# A nanobody against an MmcQ-like protein

Our target is an MmcQ-like protein from the Bacteroidota/Chlorobiota group of bacteria. The site is a mostly helical surface toward its C-terminus, where lysines and glutamates lie among hydrophobic side chains.

Here is the target: MNIEELREFCLSLKASEESFPFDDNILVFSVKGKMFCLVNITKYEFINIKCDPEEAVELREQYAEVTPGWHMNKKHWNSVQINGKISDKLLRKWIFNSYELVVKRLPKKVQEELF

And here is the starting nanobody: QVQLVESGGGLVQPGGSLRLSCAASGFEFDLETFLGMGWFRQAPGQGLEAVAAISLGSILTYYADSVKGRFTISRDNSKNTLYLQMNSLRAEDTAVYYCAASRVATLRRRSSYDYWGQGTLVTVSS

Predicted complex (target, then binder):
């Protein structure tokens, strides 16, 4: 998955917005101001995505490409390498799971407005 | 091409239970391509009503107020199947129940569902 494909998928999600809140290298996708995917577009080596804490540990054990979130809360975030070993389908599934987790914490009224 | 096939409908007494299943199949089928799936129903002489919906990761759910606490939606991706567990059934639950799926993130928005099953009849009568 290249950067243009990543952007297209993340921005296809309802109310998703992209920004550079930290510096010009870190592209962030958010929903209602809450981050769900982060990537260094200059290096483009891995993405940071949110994950259920129990599942996060399981994925790290199952996939060498999955590690504790770099510069993120390691309980809730994983880093996933973009080196071709993780399929585009699986990356999209995990990105969407991150989006779902973030949306779930929004007020119920906001969730109902979106869906 | 994707096909959705409902099963598990039938006649049941008030207070009874049924479990609806929706098997998804197709030439290059993968249930995980659907970001939203749900159950809709149509009672005689009425429009289509969203009953319950679930997101791909099973994290986001919707239930109509009339079924909250009685119905449970779930999905089993390993079996490519969506379920609706219906407990404490009432006469007003009598309807044809349709399985639906969408490639976009949606829950109750009927217009976002592009894939529909044929329906299965549920009759709740003493």
């Amino acid at each position: 998955m290249n950067i243009e494909e990543l952007r297209e998928f993340c921005l296809s999600l309802k109310a998703s917005e992209e920004s550079f809140p930290f510096d010009d290298n870190i592209l962030v996708f958010s929903v209602k101001g809450k981050m769900f995917c982060l990537v260094n577009i200059t290096k483009y080596e891995f993405i940071n995505i949110k994950c259920d804490p129990e599942e996060a540990v399981e994925l790290r054990e199952q996939y060498a490409e999955v590690t504790p979130g770099w510069h993120m809360n390691k309980k809730h975030w994983n880093s996933v390498q973009i080196n071709g070993k993780i399929s585009d389908k699986l990356l999209r599934k995990w990105i969407f799971n991150s989006y779902e987790l973030v949306v779930k914490r929004l007020p119920k009224k906001v969730q109902e407005e979106l869906f | 091409q994707v096909q959705l096939v409902e099963s598990g409908g039938g006649l049941v007494q008030p207070g009874g239970s049924l479990r609806l299943s929706c098997a998804a199949s197709g030439f290059e089928f993968d249930l995980e391509t659907f970001l939203g799936m749900g159950w809709f129903r149509q009672a005689p002489g009425q429009g289509l009503e969203a009953v319950a919906a679930i997101s791909l990761g099973s994290i986001l759910t919707y239930y109509a107020d009339s079924v909250k606490g009685r119905f449970t939606i779930s999905r089993d991706n390993s079996k490519n199947t969506l379920y609706l567990q219906m407990n404490s059934l009432r006469a007003e639950d009598t309807a044809v129940y349709y399985c639906a799926a969408s490639r976009v993130a949606t829950l109750r928005r009927r217009s976002s569902y592009d894939y529909w099953g044929q329906g299965t009849l549920v009759t709740v009568s003493s």

Every structure and outcome here is a computed prediction, untested by experiment. Residues are numbered sequentially along each chain, without an antibody numbering scheme.

At the outset, the binder's CDR1 loop forms salt bridges with target Lys89 and Lys93, CDR2 gathers around target Glu100, and CDR3 covers target Phe115. All three loops touch target Phe96. Each design is built on the best so far, which we call the incumbent, and is compared with it.

## CDR2 and the helix around target Glu100

We begin with L60W, which our model estimates greatly diminishes binding. Binder Leu60 rests against target Glu100, Val103, Lys104 and Phe115. With tryptophan there, the nanobody cannot be placed reliably, perhaps because the double ring is too bulky for that space. We keep leucine.

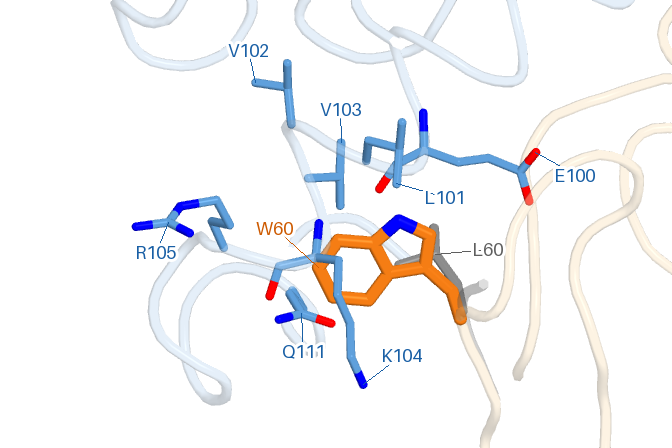
L60W laid onto the earlier design's pose near target Glu100, Val103 and Lys104, with the old side chain gray, the new one orange and target residues blue. Throughout, dashed lines are the polar contacts of just the one model drawn; some don't hold up in repeat predictions, and the text doesn't count them.

After G57N/A105V, the binder is predicted to hold the target more tightly than the incumbent does. Binder Gly57 offers target Glu100 only a backbone hydrogen bond; asparagine keeps it, adds another and lies against the glutamate. In CDR3, valine touches target Phe96 and Phe115 as alanine does, but brings more nonpolar surface. This design alone cannot divide the credit, and both substitutions go forward.

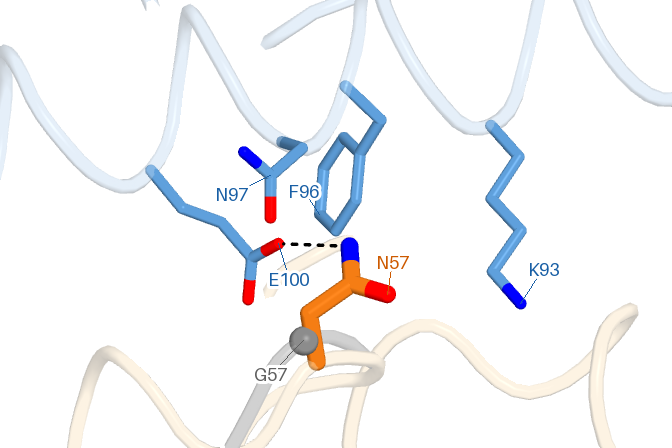
G57N beside target Lys93, Phe96, Asn97 and Glu100.

## Around target Phe96 and Phe115

Consider L35F, in CDR1. Relative to the incumbent, predicted affinity is lowered. Binder Leu35 leans on target Phe96, while phenylalanine touches that ring and target Phe9 too. An extra contact need not mean a better fit, and the contacts alone do not explain this loss. Leucine stays.

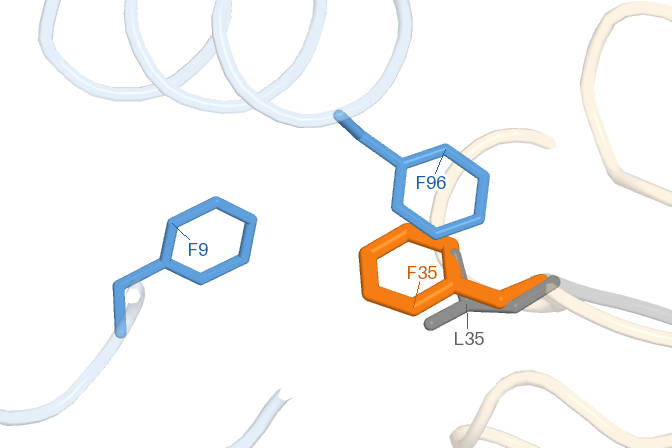
L35F with target Phe9 and Phe96.

For L56N/L107M, our model estimates much weaker binding. In the incumbent, Leu56 of CDR2 meets target Phe96, and Leu107 of CDR3 meets target Phe115. The variant has no dependable bound arrangement to inspect. A polar amide is plausibly a poor partner for an aromatic surface, but the more flexible methionine could also contribute. Neither is kept.

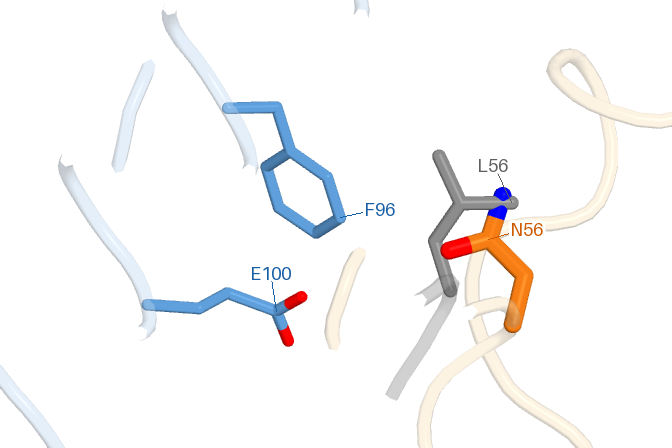
L56N near target Phe96 and Glu100.

After L35V/R109G, the binder is expected to hold on far more loosely than the incumbent, and its placement becomes uncertain. Valine shortens the side chain that reaches target Phe96. Glycine removes the side chain of binder Arg109, a CDR3 residue that lies on target Phe115 and hydrogen-bonds to the backbone of target Glu113. That arginine is also near the like charge of target Lys14, but any relief from repulsion seems outweighed by one or both losses. The incumbent stands.

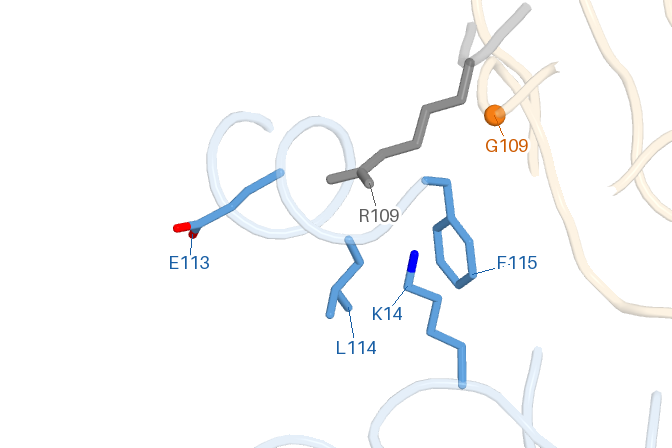
R109G among target Lys14, Glu113, Leu114 and Phe115.

Now consider L107F. Computed affinity rises above the incumbent's. Binder Leu107 touches only target Phe115, whereas phenylalanine also reaches target Gln111 and Glu112. The broader ring probably covers this end of the site more fully, since even polar residues offer carbon atoms to rest against. This design becomes the incumbent.

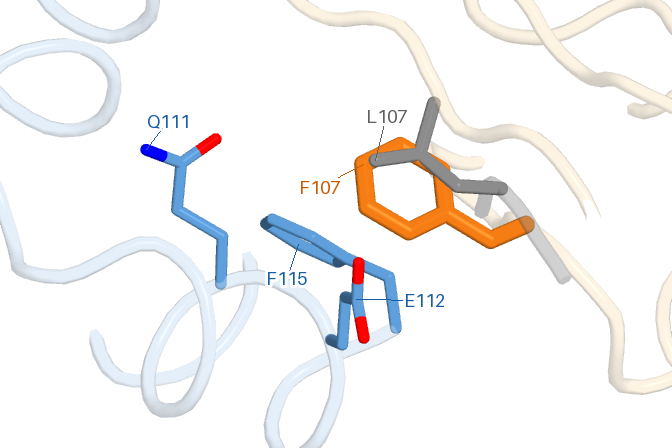
L107F with target Gln111, Glu112 and Phe115.

## CDR1 and CDR2 along the target helix

Our model estimates that L35F/L60N sharply diminishes binding. The incumbent's Leu35 contacts target Phe96, and its Leu60 contacts target Glu100, Val103 and Lys104; the variant yields no trustworthy complex. L35F alone cost less in an earlier design, which suggests that a polar residue at position 60 adds to the damage, though L60N is not tested alone. Both leucines remain.

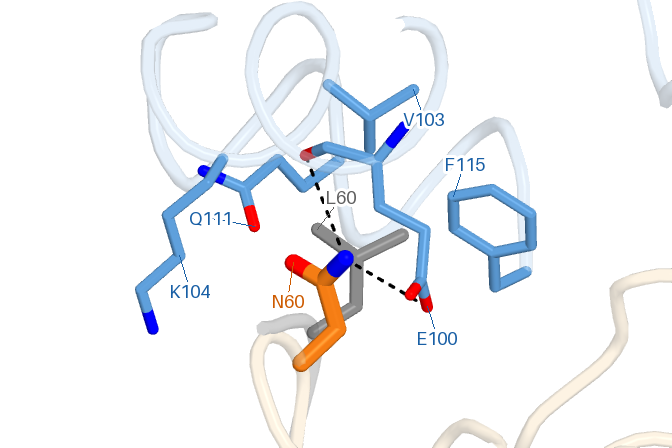
L60N near target Glu100, Val103, Lys104 and Phe115.

After I59F, the modelled grip is much looser than the incumbent's. Binder Ile59 fits against target Glu100, Leu101 and Lys104. Phenylalanine retains the first two contacts and trades the third for a backbone hydrogen bond to Lys104.

The changes spread further. Binder Leu60 loses touch with target Glu100, while binder Asp30, Leu31 and Asn57 gain contacts with target Lys89, Lys93 and Asn97, respectively. We might infer that the ring nudges the whole nanobody into a less favorable position. Isoleucine stays.

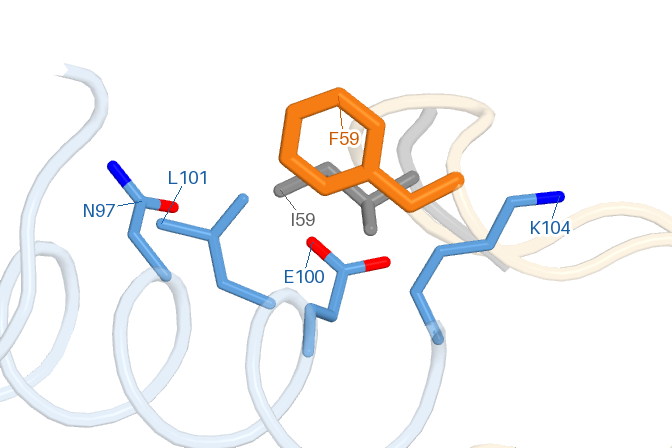
I59F beside target Asn97, Glu100, Leu101 and Lys104.

Take D30E/L35F, both in CDR1. Predicted affinity is about level with the incumbent's. Binder Asp30 forms a salt bridge with target Lys89, but the longer glutamate finds no lasting partner. Binder Phe35 again touches target Phe9 and Phe96. These contacts do not tell us why the pair is tolerated when L35F alone lost ground against an earlier incumbent. Neither substitution is adopted.

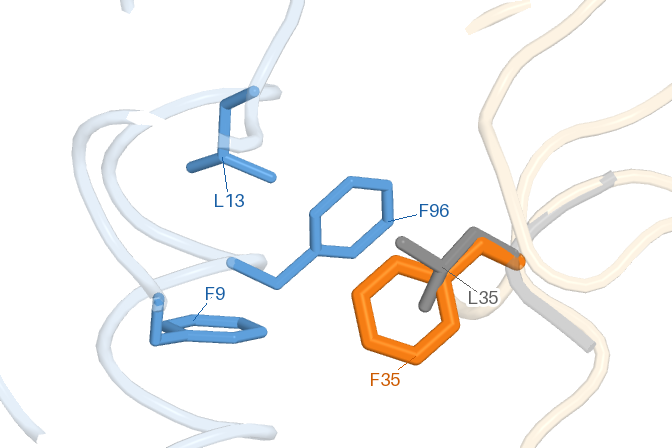
L35F with target Phe9, Leu13 and Phe96.

With I59R, our model estimates a large drop in binding. Arginine preserves isoleucine's contacts with target Glu100 and Leu101 and loses the one with Lys104. It also forms salt bridges with target Asp52 and Glu55 and a hydrogen bond with target Asn97. Those bonds may not repay the cost of immobilizing a long, charged side chain and stripping away its water. Both replacements for Ile59 give up the packing against Lys104, so its compact, branched shape may be what matters. We retain it.

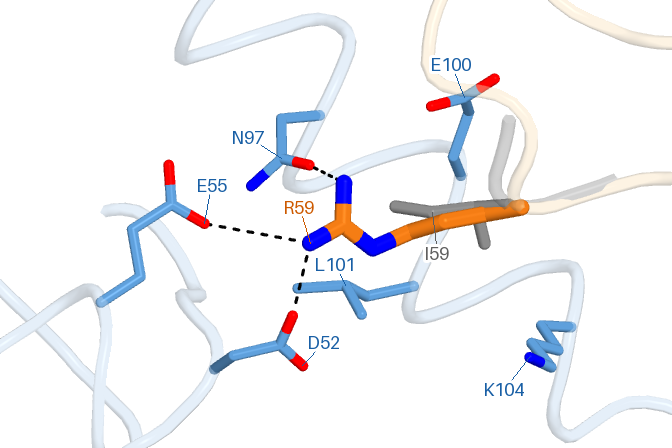
I59R among target Asp52, Glu55, Asn97, Glu100, Leu101 and Lys104.

## Around target Glu112

After Y62E/F107L, the binder is predicted to hold on far more loosely than the incumbent. Tyr62 of CDR2 lies against target Glu112, and binder Phe107 spans target Gln111, Glu112 and Phe115. Where the variant would sit is unclear. Restoring leucine undoes an earlier gain, but previous designs dock with Leu107, so Y62E probably contributes, perhaps by placing a negative charge beside Glu112. We leave both substitutions behind.

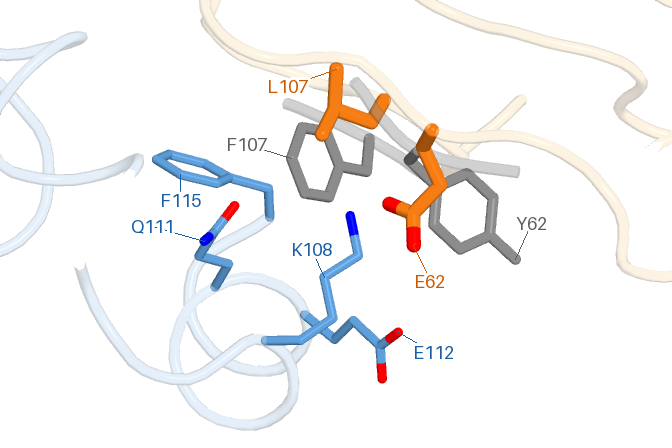
Y62E/F107L near target Lys108, Gln111, Glu112 and Phe115.

## The CDR1 edge

Consider L31F. Relative to the incumbent, modelled affinity is raised. Neither leucine nor phenylalanine at this binder position makes a persistent contact with the target, so the contacts offer no explanation. An effect on the shape of CDR1 is possible, but that is conjecture. Phe31 joins the incumbent.

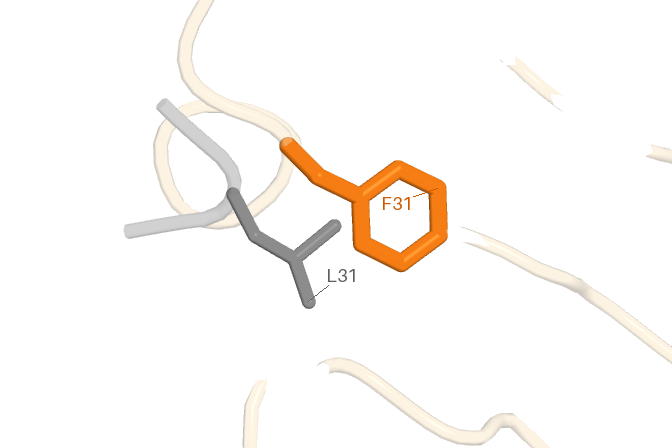
L31F, with no target residue close enough to be drawn.

## Binder positions 57 and 105

Our model estimates that N57G leaves binding essentially unchanged. Glycine gives up asparagine's packing and extra hydrogen bond with target Glu100, while preserving the backbone bond. The side chain therefore seems dispensable here, which points to A105V as the likelier source of the earlier joint gain. The incumbent keeps Asn57.

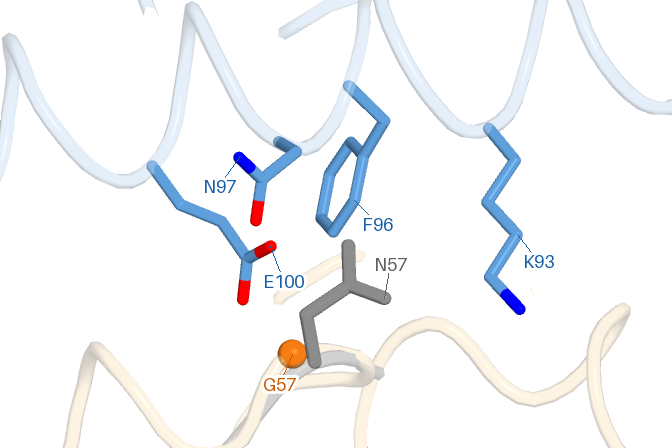
N57G beside target Lys93, Phe96, Asn97 and Glu100.

After N57S/V105Y, the expected hold is looser than the incumbent's. Serine makes a hydrogen bond to target Glu100 but lacks asparagine's backbone bond and packing. Binder Val105 touches both target Phe96 and Phe115, whereas tyrosine touches only Phe115.

Nearby, binder Ser55 gains a contact with target Phe96, but binder Phe107 loses target Gln111, and binder Arg109 loses target Glu113 and Phe115. The large tyrosine may be displacing CDR3, although we cannot separate its effect from serine's. Neither is carried forward.

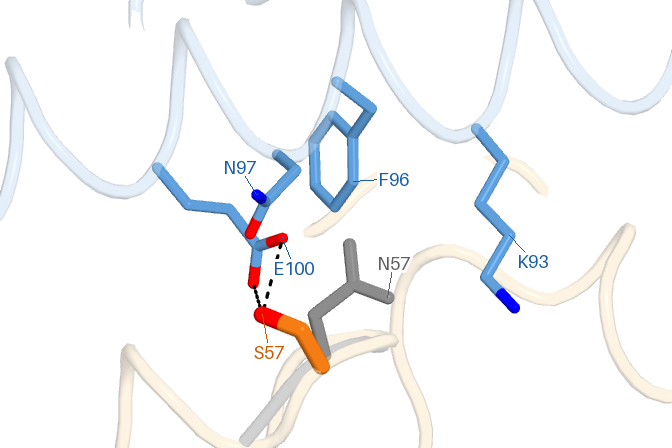
N57S with target Lys93, Phe96, Asn97 and Glu100.

Take N57K/V105Y. Computed affinity falls far below the incumbent's. No credible complex emerges, so we cannot tell what becomes of Asn57's bonds to target Glu100 or Val105's contacts with the two target rings. Because the previous design also carries Tyr105, lysine appears less suitable than serine in that setting, perhaps through its length or repulsion from target Lys93. The incumbent is unchanged.

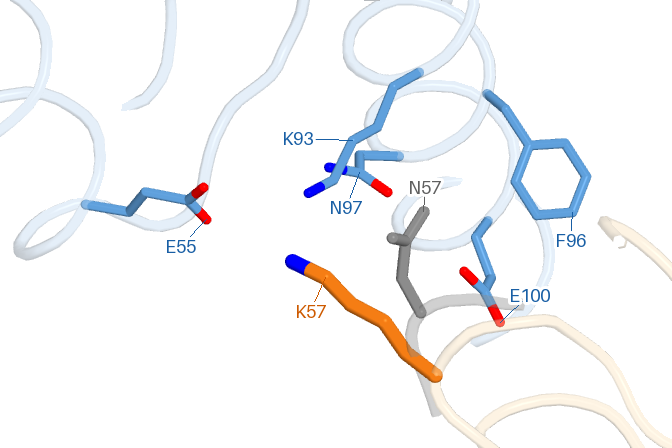
N57K among target Glu55, Lys93, Phe96, Asn97 and Glu100.

## The interface as a whole

The best design overall carries L31F/G57N/A105V/L107F, and its predicted binding is far better than that of the starting nanobody.

Its sequence is: QVQLVESGGGLVQPGGSLRLSCAASGFEFDFETFLGMGWFRQAPGQGLEAVAAISLNSILTYYADSVKGRFTISRDNSKNTLYLQMNSLRAEDTAVYYCAASRVVTFRRRSSYDYWGQGTLVTVSS

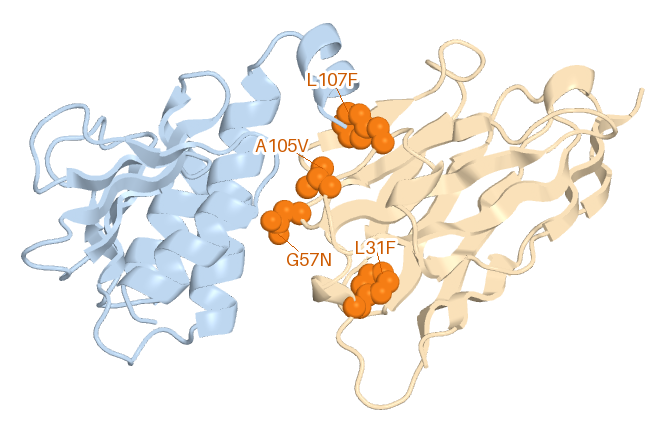
The whole final complex, with the target pale blue, the binder pale orange and the side chains of L31F/G57N/A105V/L107F as orange spheres.

So what does this target want? The predictions favor closely fitted hydrophobic side chains over target Phe96 and Phe115: leucines at binder positions 35 and 56, a compact valine at 105, and an aromatic ring at 107. Along the target helix from Glu100 to Lys104, they favor the branched, aliphatic Ile59 and Leu60. Phenylalanine is also preferred at binder position 31, for reasons the contacts do not reveal.

Polar contacts surround this core. Target Glu100 takes hydrogen bonds from binder Ser55 and from the backbone at 57, where glycine and asparagine serve about equally. Binder Asp30 and Glu32 pair with target Lys89 and Lys93. At the other end, binder Thr61 makes a backbone hydrogen bond with target Lys108, binder Tyr62 rests on target Glu112, and binder Arg108 and Arg109 bond to the target backbone at Glu112 and Glu113. None of these outer contacts is tested in isolation.

The predictions argue against phenylalanine or arginine at 59 and tryptophan at 60, and give no reason to enlarge Leu35. Less certainly, because the substitutions come in pairs, they disfavor polar replacements for Leu56 and Leu60, a negative charge at 62, lysine at 57, tyrosine at 105, and trimming Leu35 and Arg109. Throughout, they appear to favor a side chain that fits its place over one that merely reaches more of the target.